User: A tyrosine on a strand of the target, peptide deformylase from Bacillota, lies against a strand of this 68-residue minibinder. What holds the two proteins together there?

The target sequence: MAVRPVVLEGEPVLRAVADPVAKNEFNAELFKLLDDMADTMYDYHGIGLAAPQVGISKRVIVVDYGDEYGGLIEMINPVITEKSGSVVDVEGCLSIPGLRGHVERFDKLTIQFQQRDGHTYEMKPEGYFARVFQHEIDHLDGILYTDKAIDTFPVDESEQIPEDEQ

The starting binder: RRRRYRRINVRSLDDLSEEARRVVREALAAGDEVIRRLSDDGRVAEAYVFYRDNGRRYVVVFDEDALR

Computed backbone of the complex, before any changes:
């Protein structure tokens, strides 16, 4: 169990296109990364985290949107295969503290991904749940929400709400 | 921090308690509380539906044939 420092905007790794995880990389190093990313996300009170945010340029994300949504979801090599609808809502990012913005996202997705067991999974998130995955997957392509935001505005540190942080 | 789920494997939704069956049907209707494991040919091998009851966390696991 280890919390890793979250990389802040300005660091080159946040702008790189992350590498896919190869079959031979489904190993103890990957499993430790997944464990550490979850610990880091929880410690920073986030609802999502992408591996570039802990300095690792690999296509790995973790999300925890709540008990009814499966709790901690680990995604390796996630790919959005379908998307529809449009919703504007507020986002924040652990790598850009003190800021939030309104971002237009697809309302519904189909995502295919692998988990540490090597199997392929699919889910069809909607609404804010879908927004979280789009936010995290953008990190894998070097895209920050501020690139897409309609506007941005500062937030008081004492009033930050973790469920907005990805 | 990390959640643990009690696993319930079923071959038919009729095998679930009334509450679990209701929750599974609601989740399937909404669509966004279901995770599906795919076979190599892209068909659904298993589905996973998550819920809470009396402070405990459960995951119902079934193949889609169990819906019919």
């Amino acid at each position: 169990m280890a919390v890793r420092p979250v990389v802040l905007e300005g660091e080159p790794v946040l702008r790189a296109v992350a590498d896919p995880v190869a079959k031979n990389e489904f190993n103890a190093e990957l499993f430790k990364l997944l464990d550490d990313m979850a610990d880091t996300m929880y410690d920073y009170h986030g609802i999502g985290l992408a591996a570039p945010q802990v300095g690792i340029s690999k296509r790995v994300i973790v999300v925890d949107y709540g008990d009814e949504y499966g709790g901690l979801i680990e995604m390796i090599n996630p790919v959005i295969t379908e998307k529809s609808g449009s919703v504007v809502d507020v986002e924040g990012c652990l790598s850009i503290p003190g800021l939030r913005g309104h971002v237009e996202r697809f309302d519904k997705l189909t995502i295919q991904f692998q988990q540490r067991d090597g199997h392929t999974y699919e889910m069809k998130p909607e609404g804010y749940f879908a927004r979280v995955f789009q936010h995290e997957i953008d990190h894998l392509d070097g895209i920050l929400y501020t690139d897409k935001a309609i506007d941005t505005f500062p937030v008081d540190e004492s009033e930050q709400i973790p469920e907005d942080e990805q | 921090r990390r959640r643990r789920y009690r696993r319930i494997n079923v071959r038919s939704l009729d095998d679930l308690s009334e509450e679990a069956r209701r929750v599974v049907r609601e989740a399937l209707a909404a669509g966004d509380e279901v995770i599906r494991r795919l076979s190599d040919d892209g068909r659904v091998a298993e589905a996973y539906v998550f819920y809470r009851d009396n402070g405990r966390r459960y995951v119902v696991v079934f193949d889609e044939d169990a819906l019919r």

Reply: That tyrosine is the target's Y121. The binder's second strand runs alongside it, making backbone hydrogen bonds to target T120 and E122, while other binder residues reach an acidic loop around target D67. All structures and binding outcomes here are computed, not measured.

User: R to V at position 52 of the binder: good idea or bad idea for binding?

Reply: Good idea; predicted affinity rises. On the binder's third strand, R52 forms a salt bridge with target D67. Valine gives that up but rests against both D67 and E68. A compact side chain that suits a strand may fit this loop better. V52 joins the running best.

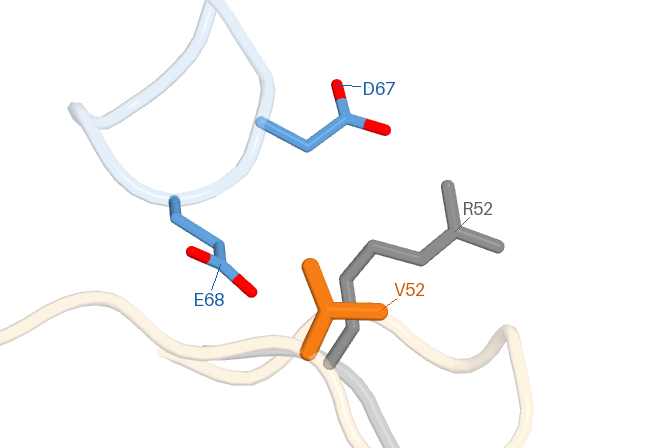
R to V at position 52 beside target D67 and E68, with the old side chain gray, the new one orange and target residues blue. Each close-up shows one of several predicted models, with close polar atoms joined by dashes; only those that persist from model to model count as bonds in the text.

User: If the running best acquires I to F at position 35, which way does binding move?

Reply: Downward, most likely. I35, on the second strand, sits in a hydrophobic patch formed by target I73, Y121 and M123. Phenylalanine keeps those neighbors and also reaches F113, so the likely problem is the ring's bulk or shape. Isoleucine stays.

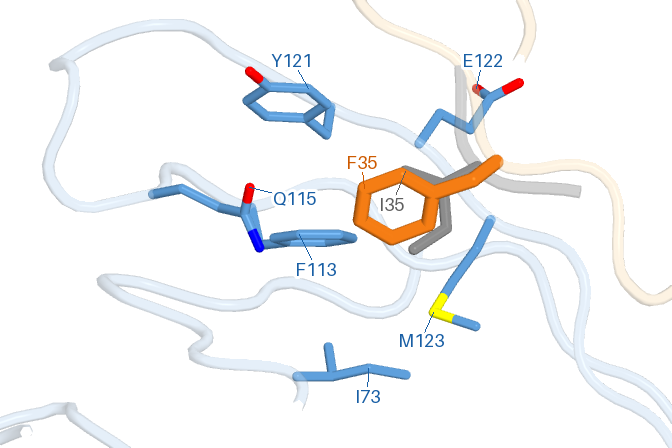
I to F at position 35, with target I73, F113, Y121 and M123.

User: Suppose R to I at position 37 is introduced. What happens?

Reply: Binding would probably weaken sharply. R37, also on the second strand, lies against target H119 and Y121. With isoleucine, no reliable bound arrangement emerges. Arginine's long, flexible chain may cover these rings in a way a short, branched one cannot.

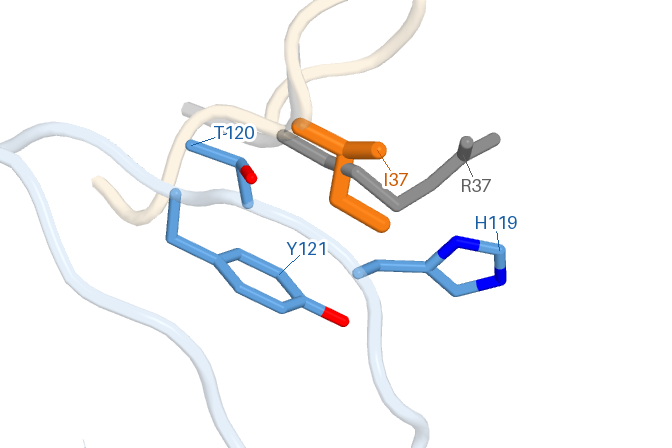
R to I at position 37, overlaid on the earlier pose, with target H119, T120 and Y121.

User: Does R to I at position 1 hurt or help?

Reply: Neither, by prediction. This terminal arginine touches target M1 and pairs with D39, whereas isoleucine only grazes target Y42. The binder's R2 takes over the salt bridge to D39 and leaves target E74, which may compensate. The change is not kept.

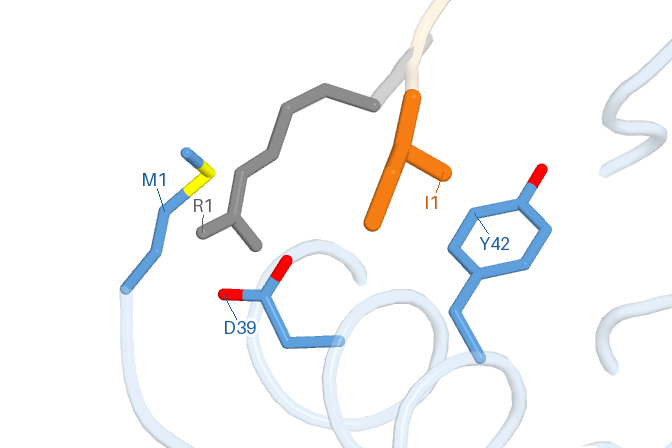
R to I at position 1, with target M1, D39 and Y42.

User: Is R to K at position 57 a good idea?

Reply: It makes little difference; predicted binding holds steady. On the fourth strand, lysine still touches target D67 but lacks arginine's salt bridge to it, so that pairing appears dispensable. The running best retains R57.

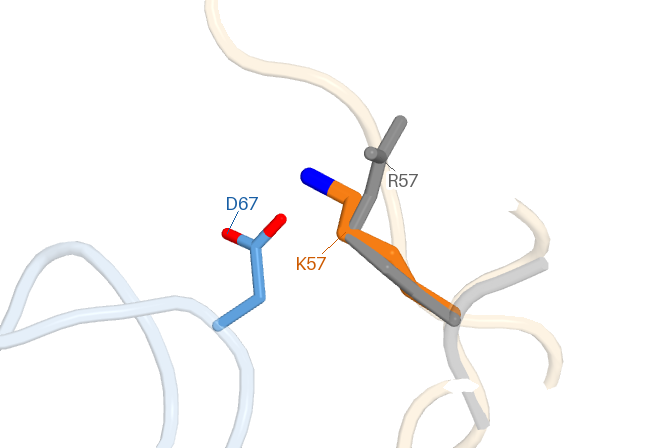
R to K at position 57, with target D67.

User: Where does binding go with Y to D at position 5?

Reply: Steeply downward, most likely. From a binder loop, Y5 hydrogen bonds to the backbone of target D67 and G71 and lies against G70. Aspartate holds no lasting contact, and the binder's R1, R2 and E33 lose interactions too. It is probably too short, and its charge is ill suited to an acidic loop.

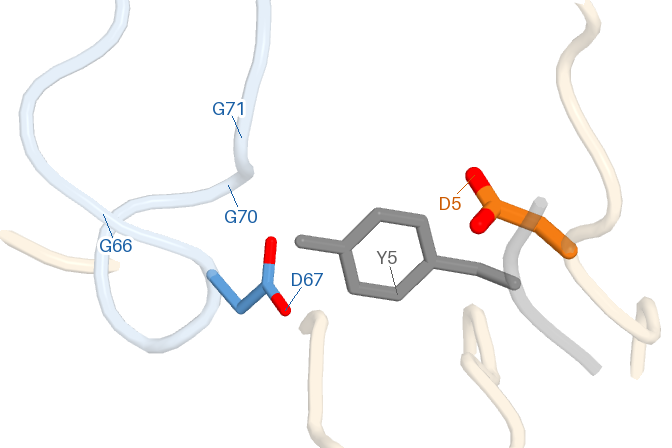
Y to D at position 5, with target D67, G70 and G71.

User: What would R to T at position 2 do?

Reply: Probably very little to binding. In the running best, R2 pairs with target D35 and E74 and touches L72, but also sits near the positive R116. Threonine gives up attraction and repulsion alike, which may roughly cancel. R2 remains.

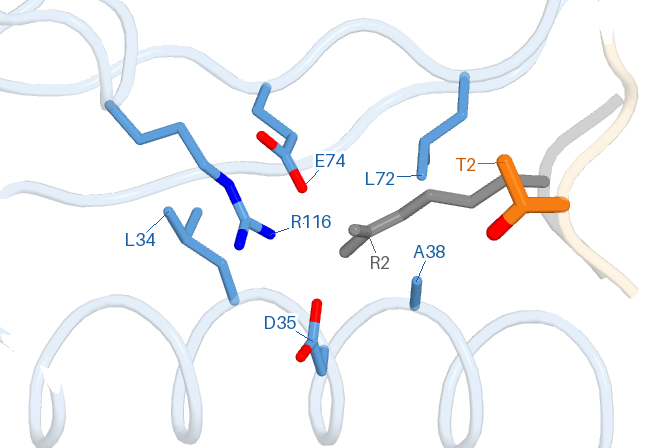
R to T at position 2, with target D35, L72, E74 and R116.

User: Say whether I to W at position 35 hurts or helps.

Reply: It hurts predicted binding. Tryptophan keeps target I73 and M123 and reaches F113 and Q115, but loses Y121. Both aromatic candidates fall short of isoleucine, suggesting that this patch favors a smaller aliphatic shape.

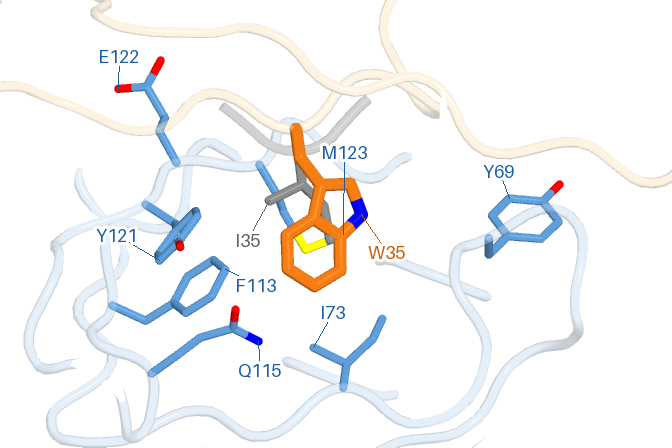
I to W at position 35, with target I73, F113, Q115, Y121 and M123.

User: F to H at position 50: good or bad for binding?

Reply: Neither, really; modelled binding is level. Either ring extends from the third strand to rest on target G70. Glycine leaves the backbone exposed, and a flat ring seems able to cover it even when more polar. F50 stays.

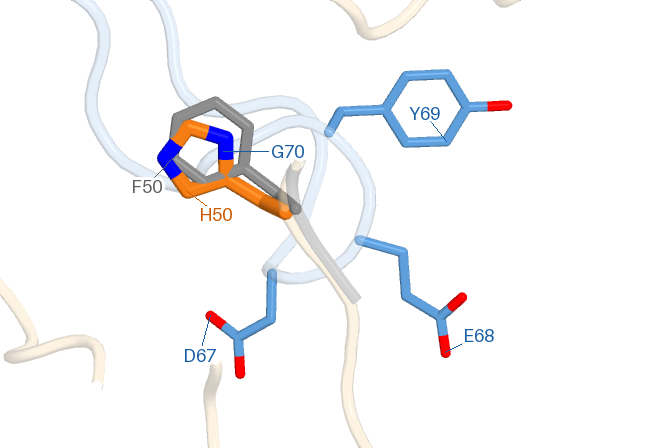
F to H at position 50, with target residues D67 through G70.

User: If the running best takes L to T at position 38, which direction does binding move?

Reply: Far downward, in the prediction. L38, on the second strand, makes a backbone hydrogen bond with target T120 and nestles against T120 and E122. The threonine candidate has no dependable placement on the target. Leucine's longer nonpolar side chain may help hold the strands together.

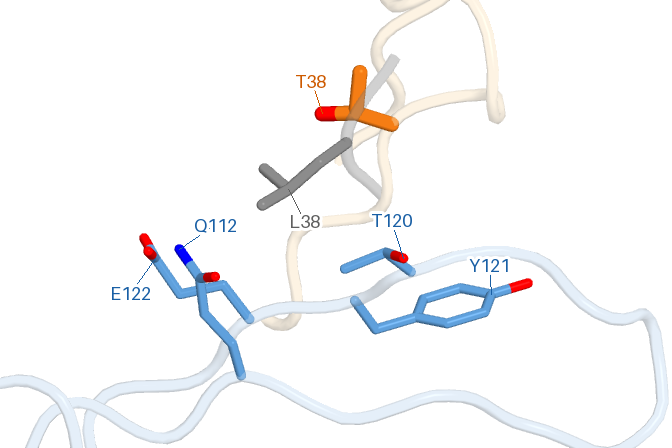
L to T at position 38, overlaid on the earlier pose, with target Q112, T120 and E122.

User: Suppose the binder gets V to F at position 34. What follows?

Reply: Binding would probably weaken. Both side chains at this loop position only skim target E122, M123 and K124. Next door, the binder's E33 loses target Y69 and approaches the like-charged E126, so the ring may act indirectly by shifting the loop.

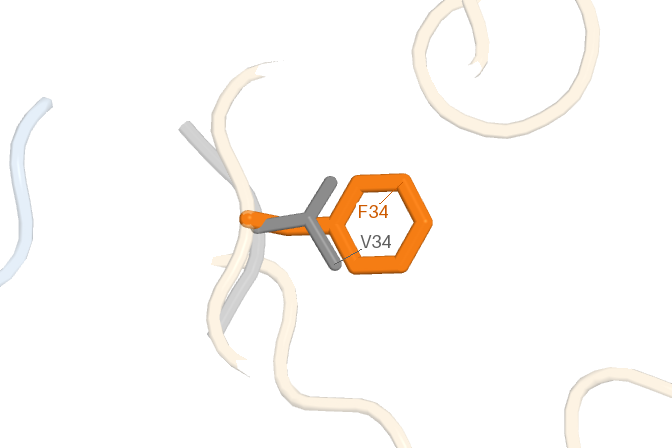
V to F at position 34, with no target residue near enough to draw.

User: Does R to Y at position 37 help or hurt?

Reply: It hurts badly in the prediction. Arginine's fit against target H119 and Y121 gives way to an uncertain placement of the whole binder. Size alone seems insufficient here; flexibility or positive charge may matter.

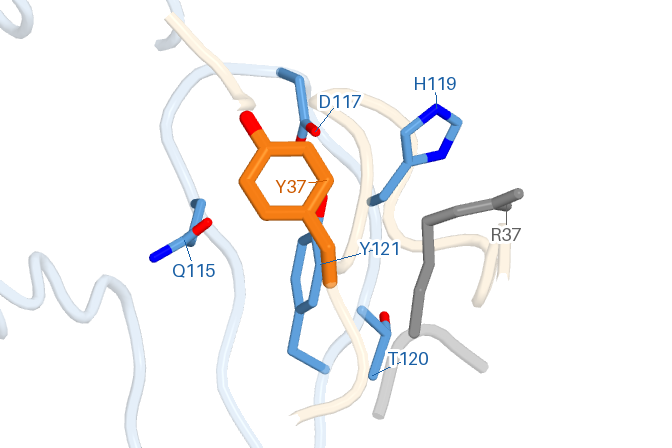
R to Y at position 37, overlaid on the earlier pose, with target D117, H119 and Y121.

User: Is Y to S at position 48 good or bad?

Reply: Neither; expected affinity barely moves. This third-strand tyrosine only brushes target Y121 in the running best, and serine has no persistent contact, so the ring apparently adds little. The binder's R1 also loses its salt bridge to target D39. The change is set aside.

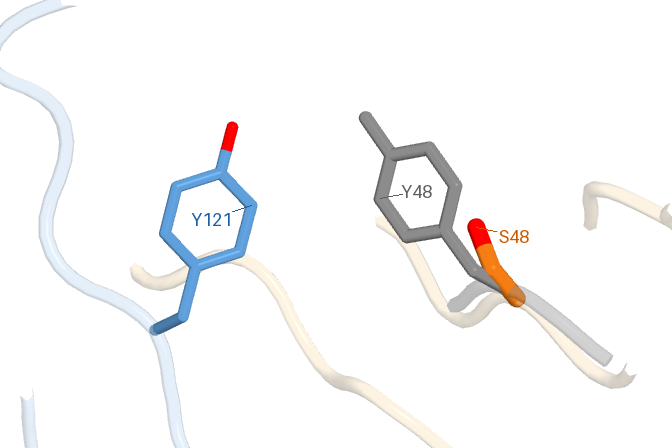
Y to S at position 48, with target Y121.

User: Which way would L to A at position 38 move binding?

Reply: Sharply downward, most likely. Alanine lacks leucine's reach across target T120 and E122, and no convincing complex is predicted. Like threonine, it could in principle make the same backbone hydrogen bond, which points to leucine's side chain as the missing support.

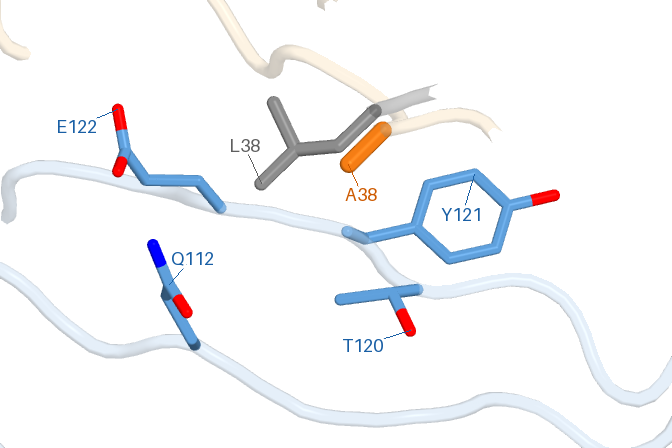
L to A at position 38, overlaid on the earlier pose, with target Q112, T120 and E122.

User: What happens if R to D at position 11 is introduced?

Reply: Predicted binding falls a long way. Neither residue at this loop position stays in touch with the target, so direct contacts offer no explanation. Elsewhere, binder R1 loses target D39 and binder I35 loses target I73. Reversing the charge might disturb the fold or weaken attraction to an acidic surface.

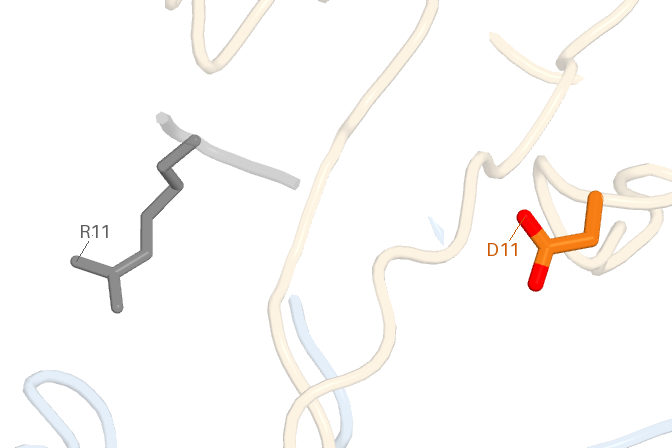
R to D at position 11, with the old binder overlaid on the new pose and no target residue near enough to draw.

User: R to P at position 36: help or harm?

Reply: Severe harm is predicted. R36 joins the second strand to target E122 through a backbone hydrogen bond, and the proline candidate has no trustworthy bound position. Proline lacks an amide hydrogen and restricts the backbone, so it probably breaks the strand pairing.

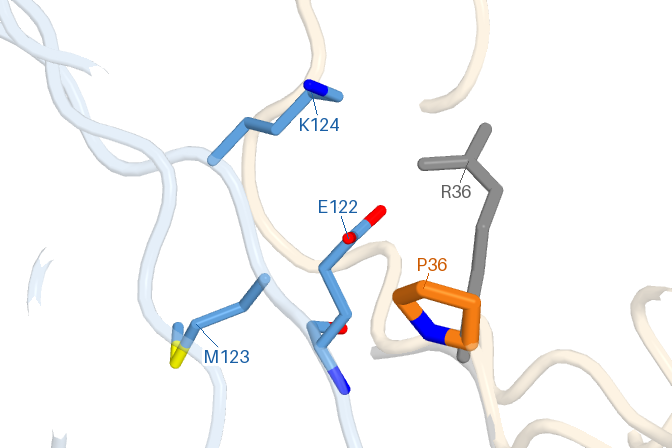
R to P at position 36, overlaid on the earlier pose, with target E122, M123 and K124.

User: Is R to V at position 37 a good idea for binding?

Reply: A bad one; predicted binding drops heavily. Valine keeps target Y121 but loses H119, and binder R1 loses target D39. With isoleucine and tyrosine also faring poorly, the position appears to need arginine's combination of reach, flexibility and charge.

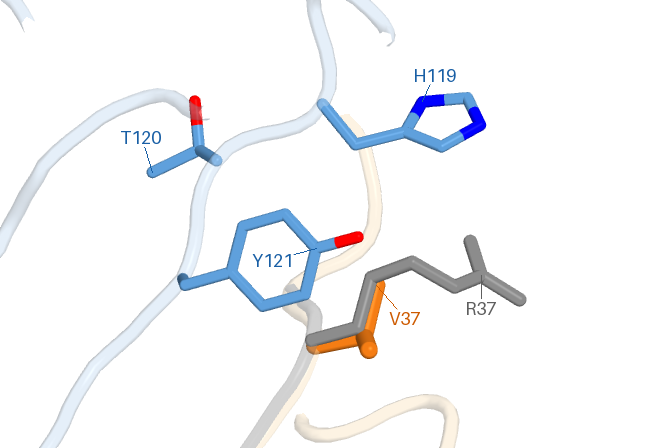
R to V at position 37, with target H119, T120 and Y121.

User: If the running best acquires E to R at position 33, where does binding go?

Reply: Upward, most likely. Both residues lean from a binder loop onto target Y69, so that contact does not explain the gain. Positive charge may suit surroundings that include target E68 and E126, though no new salt bridge appears. Binder R2 also leaves the vicinity of target R116. R33 joins V52 in the running best.

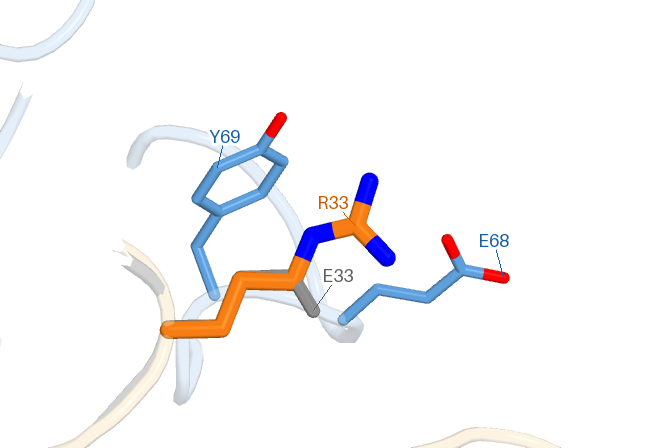
E to R at position 33, with target E68 and Y69.

User: Suppose A to E at position 30 is added. What happens to binding?

Reply: Probably little at all. On the binder's first helix, alanine and glutamate both barely reach target E126, perhaps too distant for the added charge to matter. Binder R2 returns near target R116. A30 stays.

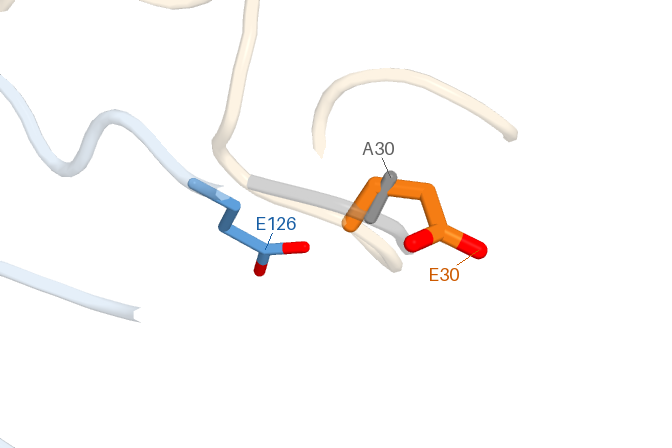
A to E at position 30, with target E126.

User: Which design is best overall?

Reply: The one combining R to V at position 52 with E to R at position 33. It is predicted to bind better than the start, with a confidently modelled interface.

Its sequence: RRRRYRRINVRSLDDLSEEARRVVREALAAGDRVIRRLSDDGRVAEAYVFYVDNGRRYVVVFDEDALR

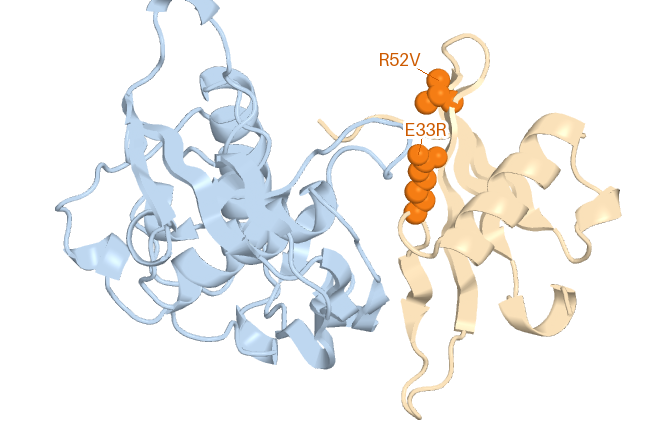
The final complex, with the target pale blue, the binder pale orange and side chains that differ from the start as orange spheres.

User: What does this target want from a binder?

Reply: The predictions favor a strand paired with target T120 through E122. Along it, they favor isoleucine at binder position 35 for the hydrophobic patch, a backbone free to hydrogen bond at 36, arginine at 37 against target H119 and Y121, and leucine at 38 over target T120 and E122. At the acidic loop around target D67, they favor tyrosine at binder position 5, compact valine at 52 and arginine at 33. Binder positions 1, 2, 30, 48, 50 and 57 tolerate the changes tried, so several salt bridges look optional.

The predictions argue against bulky rings at binder positions 34 and 35, proline at 36, isoleucine, valine or tyrosine at 37, small side chains at 38, and aspartate at 5 or 11.